A binder at this site on the Bacillaceae mRNA interferase RelE/StbE had a mixed surface to satisfy: strands on which leucines and isoleucines lay among arginines and a histidine, bordered by an acidic helical turn and a polar N-terminal loop. Covering the nonpolar side chains meant dealing with the charges beside them.

The target sequence: MTSNYRVIIEKKAEKFIKKQDVIRKKQIMKVIEQLQVDPYRVGNVKPVKGSDFETYRYRLGDFRLIYRIHNDELLILVLDIGPRGSIYK

The starting antibody Fv: VH: QVQLQQSGAELVRPGTSVKVSCKASGYNFTSNSMEWIKQRPGQGLEWIGVILIREGVSNYNEKFRVKATLTADKSSSTAYMQLSSLTSDDSAVYFCARDQFKYWGQGTLVTVSA VL: DIVMTQAAPSVPVTPGESVSISCRSSKSLLSSNGKPNLFWFLQRPGQSPQVLIYRVSNRASGVPDRFSGSGSGTAFTLRISRVEAEDVGVYYCMQSVIFPVTFGSGTRLEIK

Structure prediction before any mutation:
């Protein structure tokens, strides 16, 4: 499935994804694909409080994925992904 | 009005590096991205990559991942593309573009010659 | 990578006639609203590319209504009615649906 949004993965998040096993990588990539189709229709999402730009947190089991929507440019930036405790600093 | 003004033509030797600039005006530079595109003489267009200015995050066509480095200076509203280890295959016109390719710079000719 | 193919490298046309330029993608370009980020550009000699059409069929600001775009899936068409001398140049399709962004090889429109 293809979409209107391009996704850019920040280096920190990319490195984390590369370290995951095949099953976890597939789960993460499926979430990214869902965001590409329609980031406003994806469940398990909360806005990130205090952000000065459209930023959201997706819950993937024990992991959290932080992403930002550049809606006028149809771009999504994945800022971070990791275990719940490592994201909430 | 939106304007993208690129730096002038470059004549450089193989094995060196060159840095092309793209100075932006007439919009919120920090809240927008910048695309870079290559066009060899008489040839088509190739997408090099994009930089998200606010975050300073770049994403590259794998073909250019080692060749090109995209950066930006928020204080001067200027995006940069550095090309490294130049060869004759890098001789081309390079464009910056933004706003889903609605606005383009005038292009910068890079000529790599021994 | 999605390959964008423009089968005709050039198209001769008589002023006042209509012409169609074709573009095919190697994979289906789908979107939630049926209008993927498929663009058409005109590049006149010595100039930067100029967007004509975005999202398959939307004309960019200032583009005459004699330019229209259509298509879906893997097949897309730019139609130019009543071609004028100022329309000469190279026409490129481009997709920004799937990374990396890719352009077609271009179709040169020539007045005969």
């Amino acid at each position: 499935m293809t979409s209107n949004y391009r996704v850019i993965i920040e280096k920190k998040a990319e490195k984390f994804i590369k370290k995951q096993d095949v099953i976890r990588k597939k789960q993460i990539m499926k979430v990214i694909e869902q965001l590409q189709v329609d980031p406003y229709r994806v469940g398990n999402v909360k806005p990130v409080k205090g952000s000065d730009f459209e930023t959201y947190r997706y819950r993937l089991g024990d992991f959290r994925l932080i992403y930002r929507i550049h809606n006028d440019e149809l771009l999504i930036l994945v800022l971070d992904i990791g275990p719940r405790g490592s994201i909430y600093k | 009005q939106v304007q993208l003004q690129q730096s002038g033509a470059e004549l450089v030797r193989p094995g060196t590096s060159v840095k092309v600039s793209c100075k932006a005006s007439g919009y919120n530079f920090t809240s927008n991205s910048m695309e870079w595109i290559k066009q060899r003489p008489g040839q088509g267009l190739e997408w090099i990559g994009v930089i998200l200015i606010r975050e300073g995050v770049s994403n590259y066509n794998e073909k250019f991942r080692v060749k090109a480095t995209l950066t930006a200076d928020k204080s001067s509203s200027t995006a940069y593309m550095q090309l490294s280890s130049l060869t004759s295959d890098d001789s081309a016109v390079y464009f910056c573009a933004r706003d889903q390719f609605k606005y383009w710079g005038q292009g910068t000719l890079v000529t790599v010659s021994a | 990578d999605i390959v964008m193919t423009q089968a005709a490298p050039s198209v001769p046309v008589t002023p006042g006639e209509s012409v169609s330029i074709s573009c095919r993608s190697s994979k289906s370009l789908l979107s939630s609203n049926g209008k993927p980020n498929l663009f058409w550009f005109l590049q006149r000699p010595g100039q930067s590319p100029q967007v004509l059409i975005y999202r398959v069929s939307n004309r960019a600001s200032g583009v005459p209504d004699r330019f229209s775009g259509s298509g879906s899936g893997t097949a897309f068409t730019l139609r130019i009615s009543r071609v004028e001398a100022e329309d000469v140049g190279v026409y490129y399709c481009m997709q920004s649906v799937i990374f990396p962004v890719t352009f077609g090889s271009g179709t040169r429109l020539e007045i005969k």

Numbering is sequential along each chain and follows no antibody scheme. All structures and binding changes were computed, and none was confirmed by measurement. Each mutant was built on the best design so far, the reference, and compared with it.

The first mutant was heavy-chain Arg54Phe + Glu55Tyr. Arg54 had rested against target Phe53, while Glu55 had formed a salt bridge to target Arg68, hydrogen-bonded to His70 and touched Leu77. The prediction flagged a large affinity loss. No reliable pose emerged, so the missing carboxylate was only a plausible suspect.

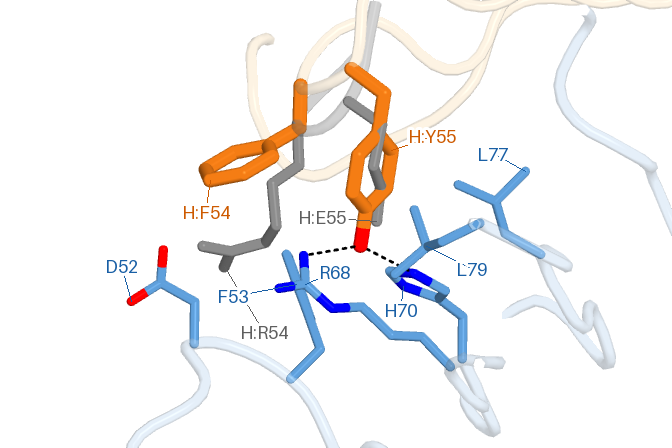
Heavy-chain Arg54Phe + Glu55Tyr near target Phe53, Arg68 and His70, with old side chains gray, new ones orange and target residues blue. Throughout, dashed lines are the polar contacts of just the one model drawn; the text follows the consensus of the predictions, so the two can differ.

In heavy-chain Asn59Met + Gln100Arg, the old residues had touched target Ile8 and Glu73, respectively. Introducing the pair lowered predicted affinity. Met59 still met Ile8, and Arg100 lay against Glu73 and Leu74 without forming a salt bridge. These contacts did not explain the loss.

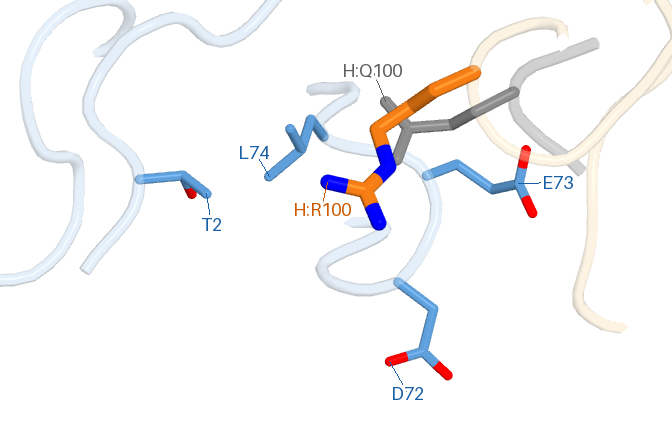
Heavy-chain Gln100Arg beside target Asp72, Glu73 and Leu74.

Heavy-chain Val57Trp + Gln100Lys came with light-chain Leu30Gln + Asn33Tyr. On the target, Val57 had touched Glu10 and Leu77, Gln100 had met Glu73, the Leu30 backbone had bonded to Thr2, and Asn33 had grazed Asn4. The predicted call was much weaker binding. Without a trustworthy pose, no single edit could be blamed.

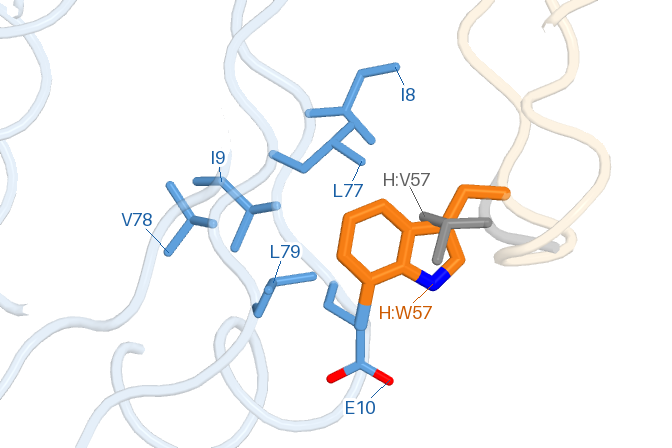
Heavy-chain Val57Trp near target Ile8, Glu10 and Leu77.

Next, heavy-chain Leu52Phe joined light-chain Leu30Gln + Asn37Leu + Val97His. Leu52 had sat against target Ile8, His70 and Leu77, while the light-chain residues had engaged the target's loop from Thr2 to Asn4. In the modelled complex, this mutant bound far less favorably than the reference. Its pose was uncertain, though crowding by the phenyl ring or loss of the Asn37 hydrogen bond could have contributed.

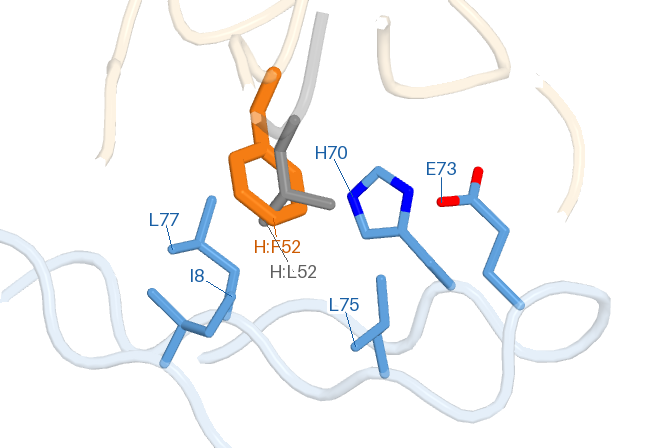
Heavy-chain Leu52Phe among target Ile8, His70, Leu75 and Leu77.

Light-chain Asn37Gln + Phe99Asn lengthened an amide bonded to the target's Asn4 backbone and replaced a ring that had no steady partner. The prediction flagged a large affinity gain, and this became the reference. Gln37 kept the bond, while Asn99 brushed target Arg6, Val7 and Ile8. Elsewhere, the light-chain Leu30 backbone bonded to target Asn4, and heavy-chain Val50 and Glu55 settled against target Ile8 and Arg68. The Fv seemed to have seated better, though neither edit was tested alone.

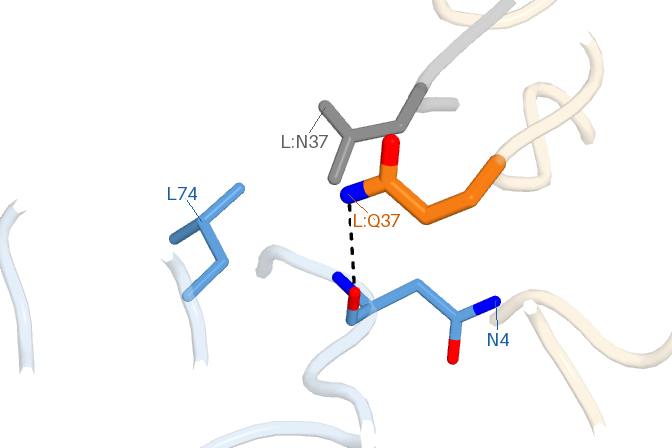
Light-chain Asn37Gln with target Asn4 and Leu74.

In heavy-chain Val57Ile + Asp99Phe, the valine had touched target Glu10 and Leu77, and the aspartate had made no lasting contact. These edits lowered predicted affinity. Ile57 kept the same partners and Phe99 skimmed target Asp72. The cost may have been indirect, since the recent heavy-chain Val50 and Glu55 packing vanished, along with a salt bridge from heavy-chain Arg65 to target Glu14.

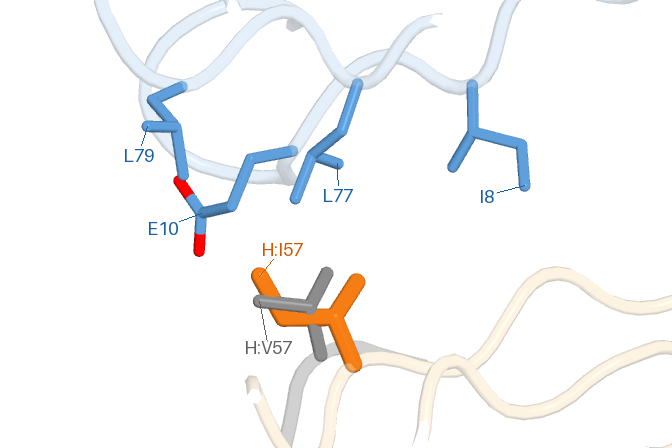
Heavy-chain Val57Ile near target Glu10 and Leu77.

Light-chain Leu30Gln + Asn99Phe changed the residue whose backbone bonded to target Asn4 and restored the ring where Asn99 had brushed target Arg6 to Ile8. The computed call was sharply reduced binding. Phe99 lay against that strand and the Gln30 backbone bonded to target Thr2, but the heavy chain lost contacts with target Ile8, His70 and Glu14. Closer local packing may have come at the expense of the overall fit.

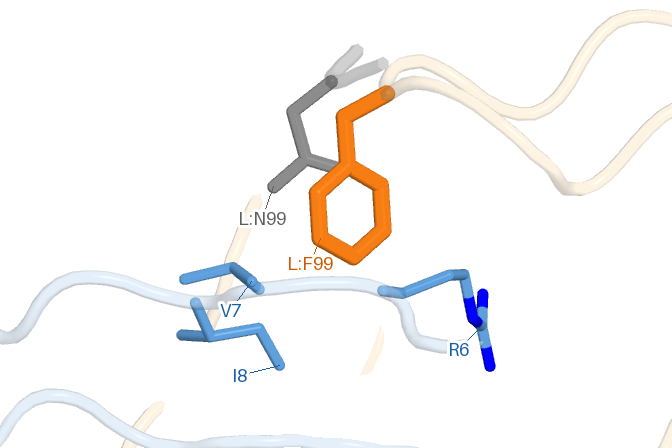
Light-chain Asn99Phe beside target Arg6, Val7 and Ile8.

Heavy-chain Ser33Leu + light-chain Gln37Phe replaced residues hydrogen-bonded to target Glu73 and the Asn4 backbone, respectively. As modelled, the mutant bound much less favorably than the reference. Leu33 merely leaned on Glu73, and Phe37 spread over target Asn4, Tyr5, Arg6 and Leu74. Packing apparently could not replace the lost hydrogen bonds, even with a new one from the heavy-chain Asn32 backbone to Glu73.

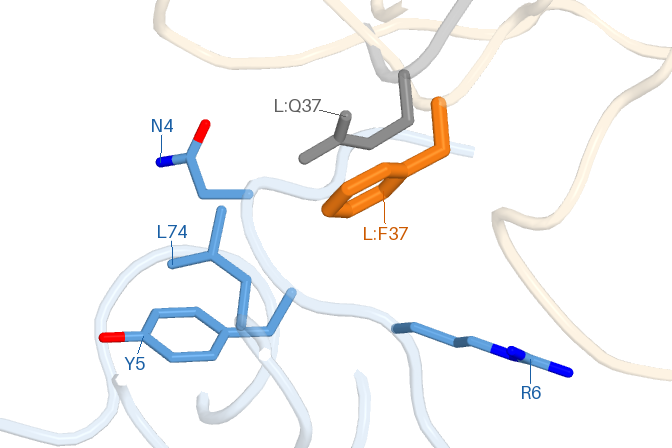
Light-chain Gln37Phe among target Asn4, Tyr5, Arg6 and Leu74.

Heavy-chain Glu55Asp + light-chain Leu30Met shortened the acid facing target Arg68 and His70 and changed the leucine whose backbone held target Asn4. The prediction flagged essentially no change in affinity, and the reference stayed. Asp55 preserved the salt bridge and hydrogen bond, Met30 had no steady partner, and other contacts came and went. A shorter side chain seemed acceptable at heavy-chain 55 with the carboxylate retained.

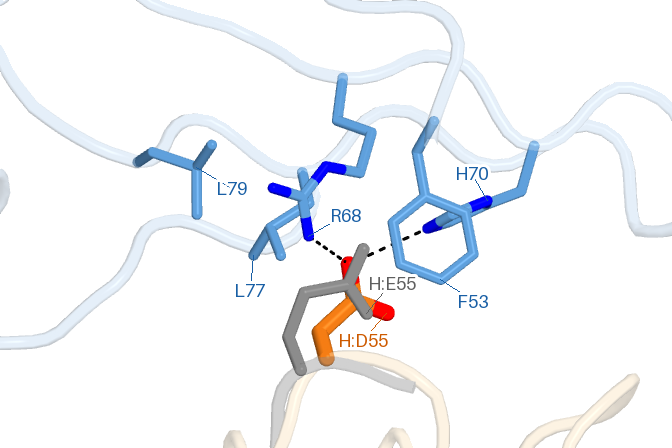
Heavy-chain Glu55Asp facing target Arg68, His70 and Leu77.

Heavy-chain Leu52Trp + Asn59Ile altered residues that had both touched target Ile8, with Leu52 also reaching His70 and Leu77. Introducing them greatly lowered predicted affinity. The complex could not be placed with confidence, but an indole may have been too large for the leucine's space.

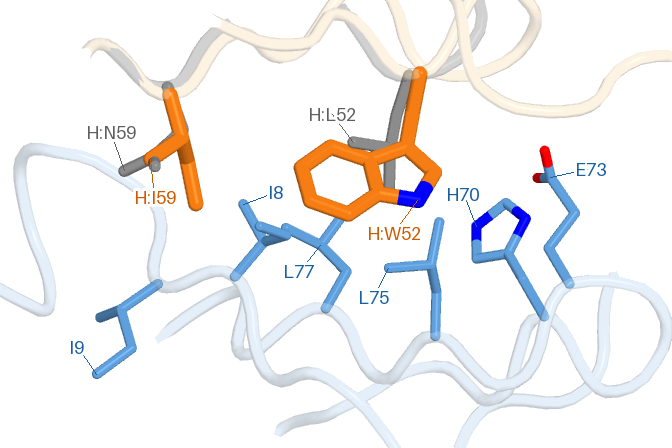
Heavy-chain Leu52Trp + Asn59Ile laid onto the reference pose, near target Ile8, His70 and Leu77.

In heavy-chain Asp99Phe + light-chain Pro100Ser, neither old residue had steadily touched the target. The predicted call was stronger binding, making this the reference. Phe99 only grazed target Asp72 and Glu73, and Ser100 found no partner. However, heavy-chain Gln100 bonded to the target's Glu73 backbone, the light-chain Lys35 backbone bonded to target Asn4, and light-chain Ser96 met target Arg6, while some contacts with target Ile8 and Glu14 lapsed. The benefit looked indirect and dependent on context, since Asp99Phe had lost alongside Val57Ile.

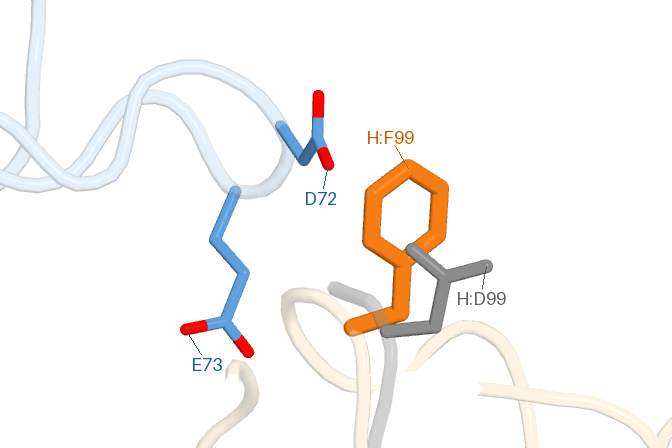
Heavy-chain Asp99Phe beside target Asp72 and Glu73.

Heavy-chain Ser33Tyr + Arg54His replaced the serine bonded to target Glu73 and the arginine resting on target Phe53. In the computed complex, this mutant bound far less favorably than the reference. His54 kept Phe53 and added a hydrogen bond to target Asp52, while Tyr33 lay against Glu73 and Leu75 without bonding. As with leucine there, losing the serine's hydrogen bonds was the likely cost.

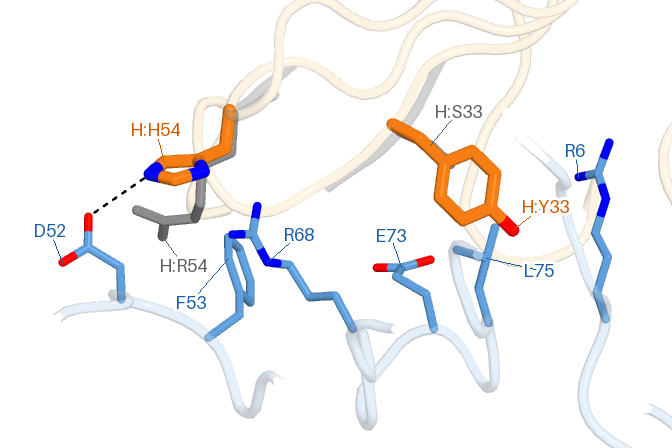
Heavy-chain Ser33Tyr + Arg54His with target Asp52, Phe53, Glu73 and Leu75.

In heavy-chain Val50Leu + light-chain Asn33Asp, the valine had lightly touched target Arg6 and Ile8, and the asparagine target Met1 and Thr2. The prediction flagged a large drop in affinity. Leu50 pressed on Ile8 and Asp33 grazed target Asn4, but light-chain Val97 and Asn99 lost hydrogen bonds that the reference made to target Val7, Gln36 and Glu14. Either edit might have shifted CDR-L3 away from its partners.

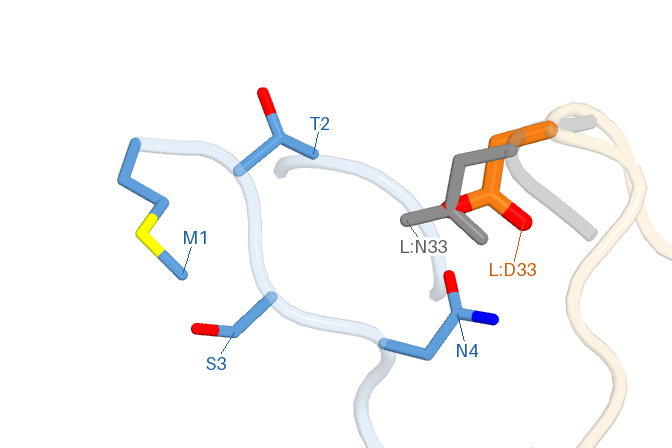
Light-chain Asn33Asp beside target Met1 through Asn4.

Heavy-chain Glu55Tyr + Phe99Arg exchanged the acid paired with target Arg68 and His70, and the ring skimming target Asp72 and Glu73. Together they cut predicted affinity steeply. No dependable pose resulted, as in the earlier mutant carrying Tyr55, which strengthened the suspicion that the carboxylate mattered.

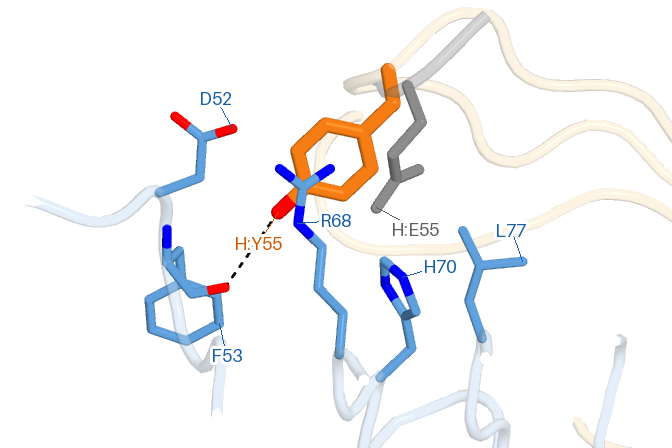
Heavy-chain Glu55Tyr near target Arg68, His70 and Leu77.

In heavy-chain Leu52Trp + light-chain Pro36Asn, the leucine had lain against target His70 and Leu77, and the proline had just reached target Asn4. The computed call was greatly reduced binding. Like every mutant with an aromatic at heavy-chain 52, it lacked a settled pose, consistent with limited room there.

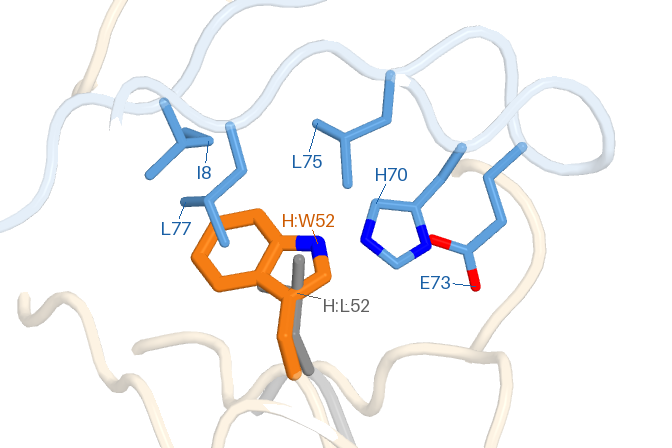
Heavy-chain Leu52Trp among target Ile8, His70, Leu75 and Leu77.

Heavy-chain Val57Ile + Phe99Gly + Gln100Lys came with light-chain Val97Met. Val57 had touched target Glu10 and Leu77, Phe99 had skimmed the acidic turn, and Gln100 had bonded to the target backbone at Glu73 and Leu74. The Val97 backbone had held target Val7 and Gln36. In the model, this mutant bound more favorably than the reference and replaced it. Lys100 bonded to the target's Asp72 backbone and lay against Glu73, which Gly99 grazed. Met97 kept the backbone bonds, Ile57 retained only Glu10, and light-chain Arg55 reached target Leu74. A lysine with a flexible neighbor may have suited the acidic turn, but no edit was isolated.

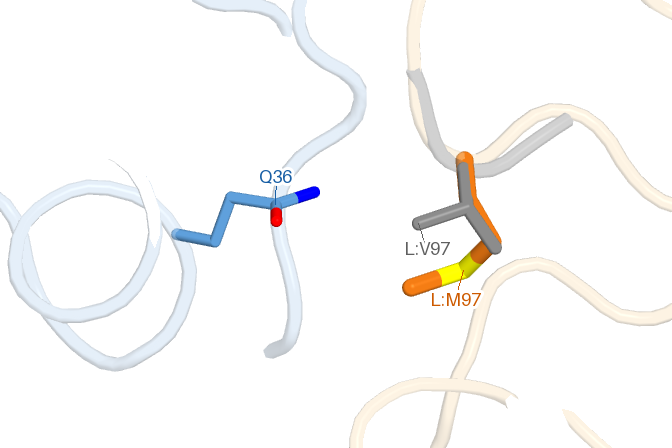
Light-chain Val97Met beside target Gln36.

Heavy-chain Glu55Gly + light-chain Ile98Val removed the side chain engaging target Arg68, His70 and Leu77 and trimmed one touching target Val7 and Gln36. The prediction flagged a large loss of affinity. Gly55 made no lasting contact, heavy-chain Leu52 lost target His70, and Val98 traded Gln36 for target Ile9. The missing carboxylate was again the simplest explanation.

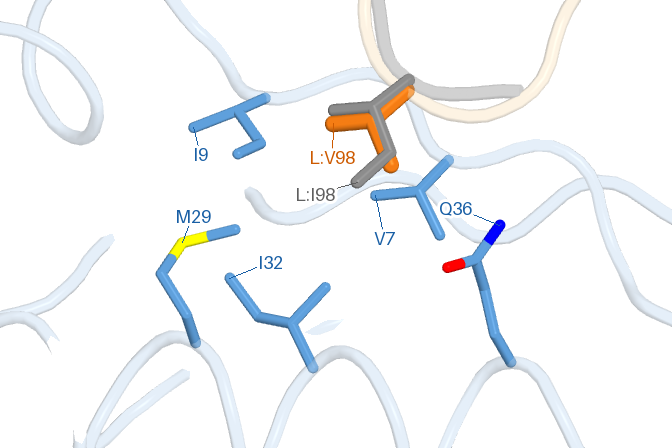
Light-chain Ile98Val among target Val7, Ile9 and Gln36.

The best design overall carried heavy-chain Val57Ile + Asp99Gly + Gln100Lys and light-chain Asn37Gln + Val97Met + Phe99Asn + Pro100Ser. It was predicted to bind far better than the start, with a confidently modelled interface.

Its sequence: VH: QVQLQQSGAELVRPGTSVKVSCKASGYNFTSNSMEWIKQRPGQGLEWIGVILIREGISNYNEKFRVKATLTADKSSSTAYMQLSSLTSDDSAVYFCARGKFKYWGQGTLVTVSA VL: DIVMTQAAPSVPVTPGESVSISCRSSKSLLSSNGKPQLFWFLQRPGQSPQVLIYRVSNRASGVPDRFSGSGSGTAFTLRISRVEAEDVGVYYCMQSMINSVTFGSGTRLEIK

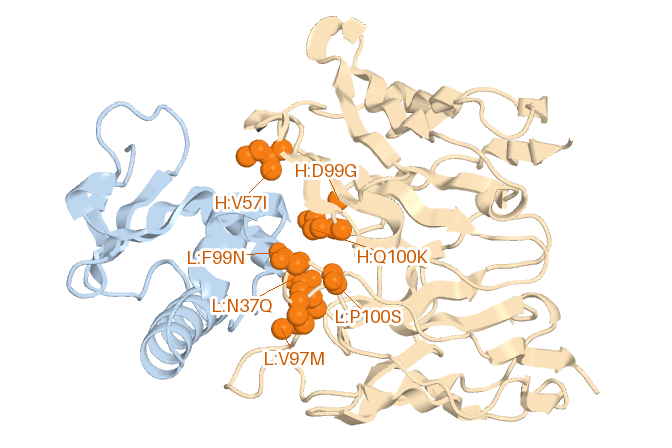
The whole final complex, with the target pale blue, the binder pale orange and side chains differing from the start as orange spheres.

On the heavy chain, the predictions favored matched polar groups around a modest aliphatic contact. That meant a carboxylate at 55, Glu or apparently Asp, for target Arg68 and His70, a small hydroxyl at 33 for target Glu73, and leucine at 52 against target Ile8, His70, Leu75 and Leu77. Heavy-chain Glu35 paired with target Arg6 but was never varied. Lysine at heavy-chain 100 fitted the acidic turn in the best design, although other mutants with a positive charge there lost.

On the light chain, they favored glutamine at 37 for the target's Asn4 backbone, and a CDR-L3 lying along the target's first strand, with backbone bonds from 97 and 99 to target Val7 and a small amide at 99 reaching target Glu14. They disfavored aromatics at heavy-chain 52, bulk at heavy-chain 33, removal of the acid at heavy-chain 55 and nonpolar residues at light-chain 37, and every mutant carrying light-chain Leu30Gln fared badly. Because edits always came in groups, these preferences remained inferences, best supported where different mutants gave the same answer.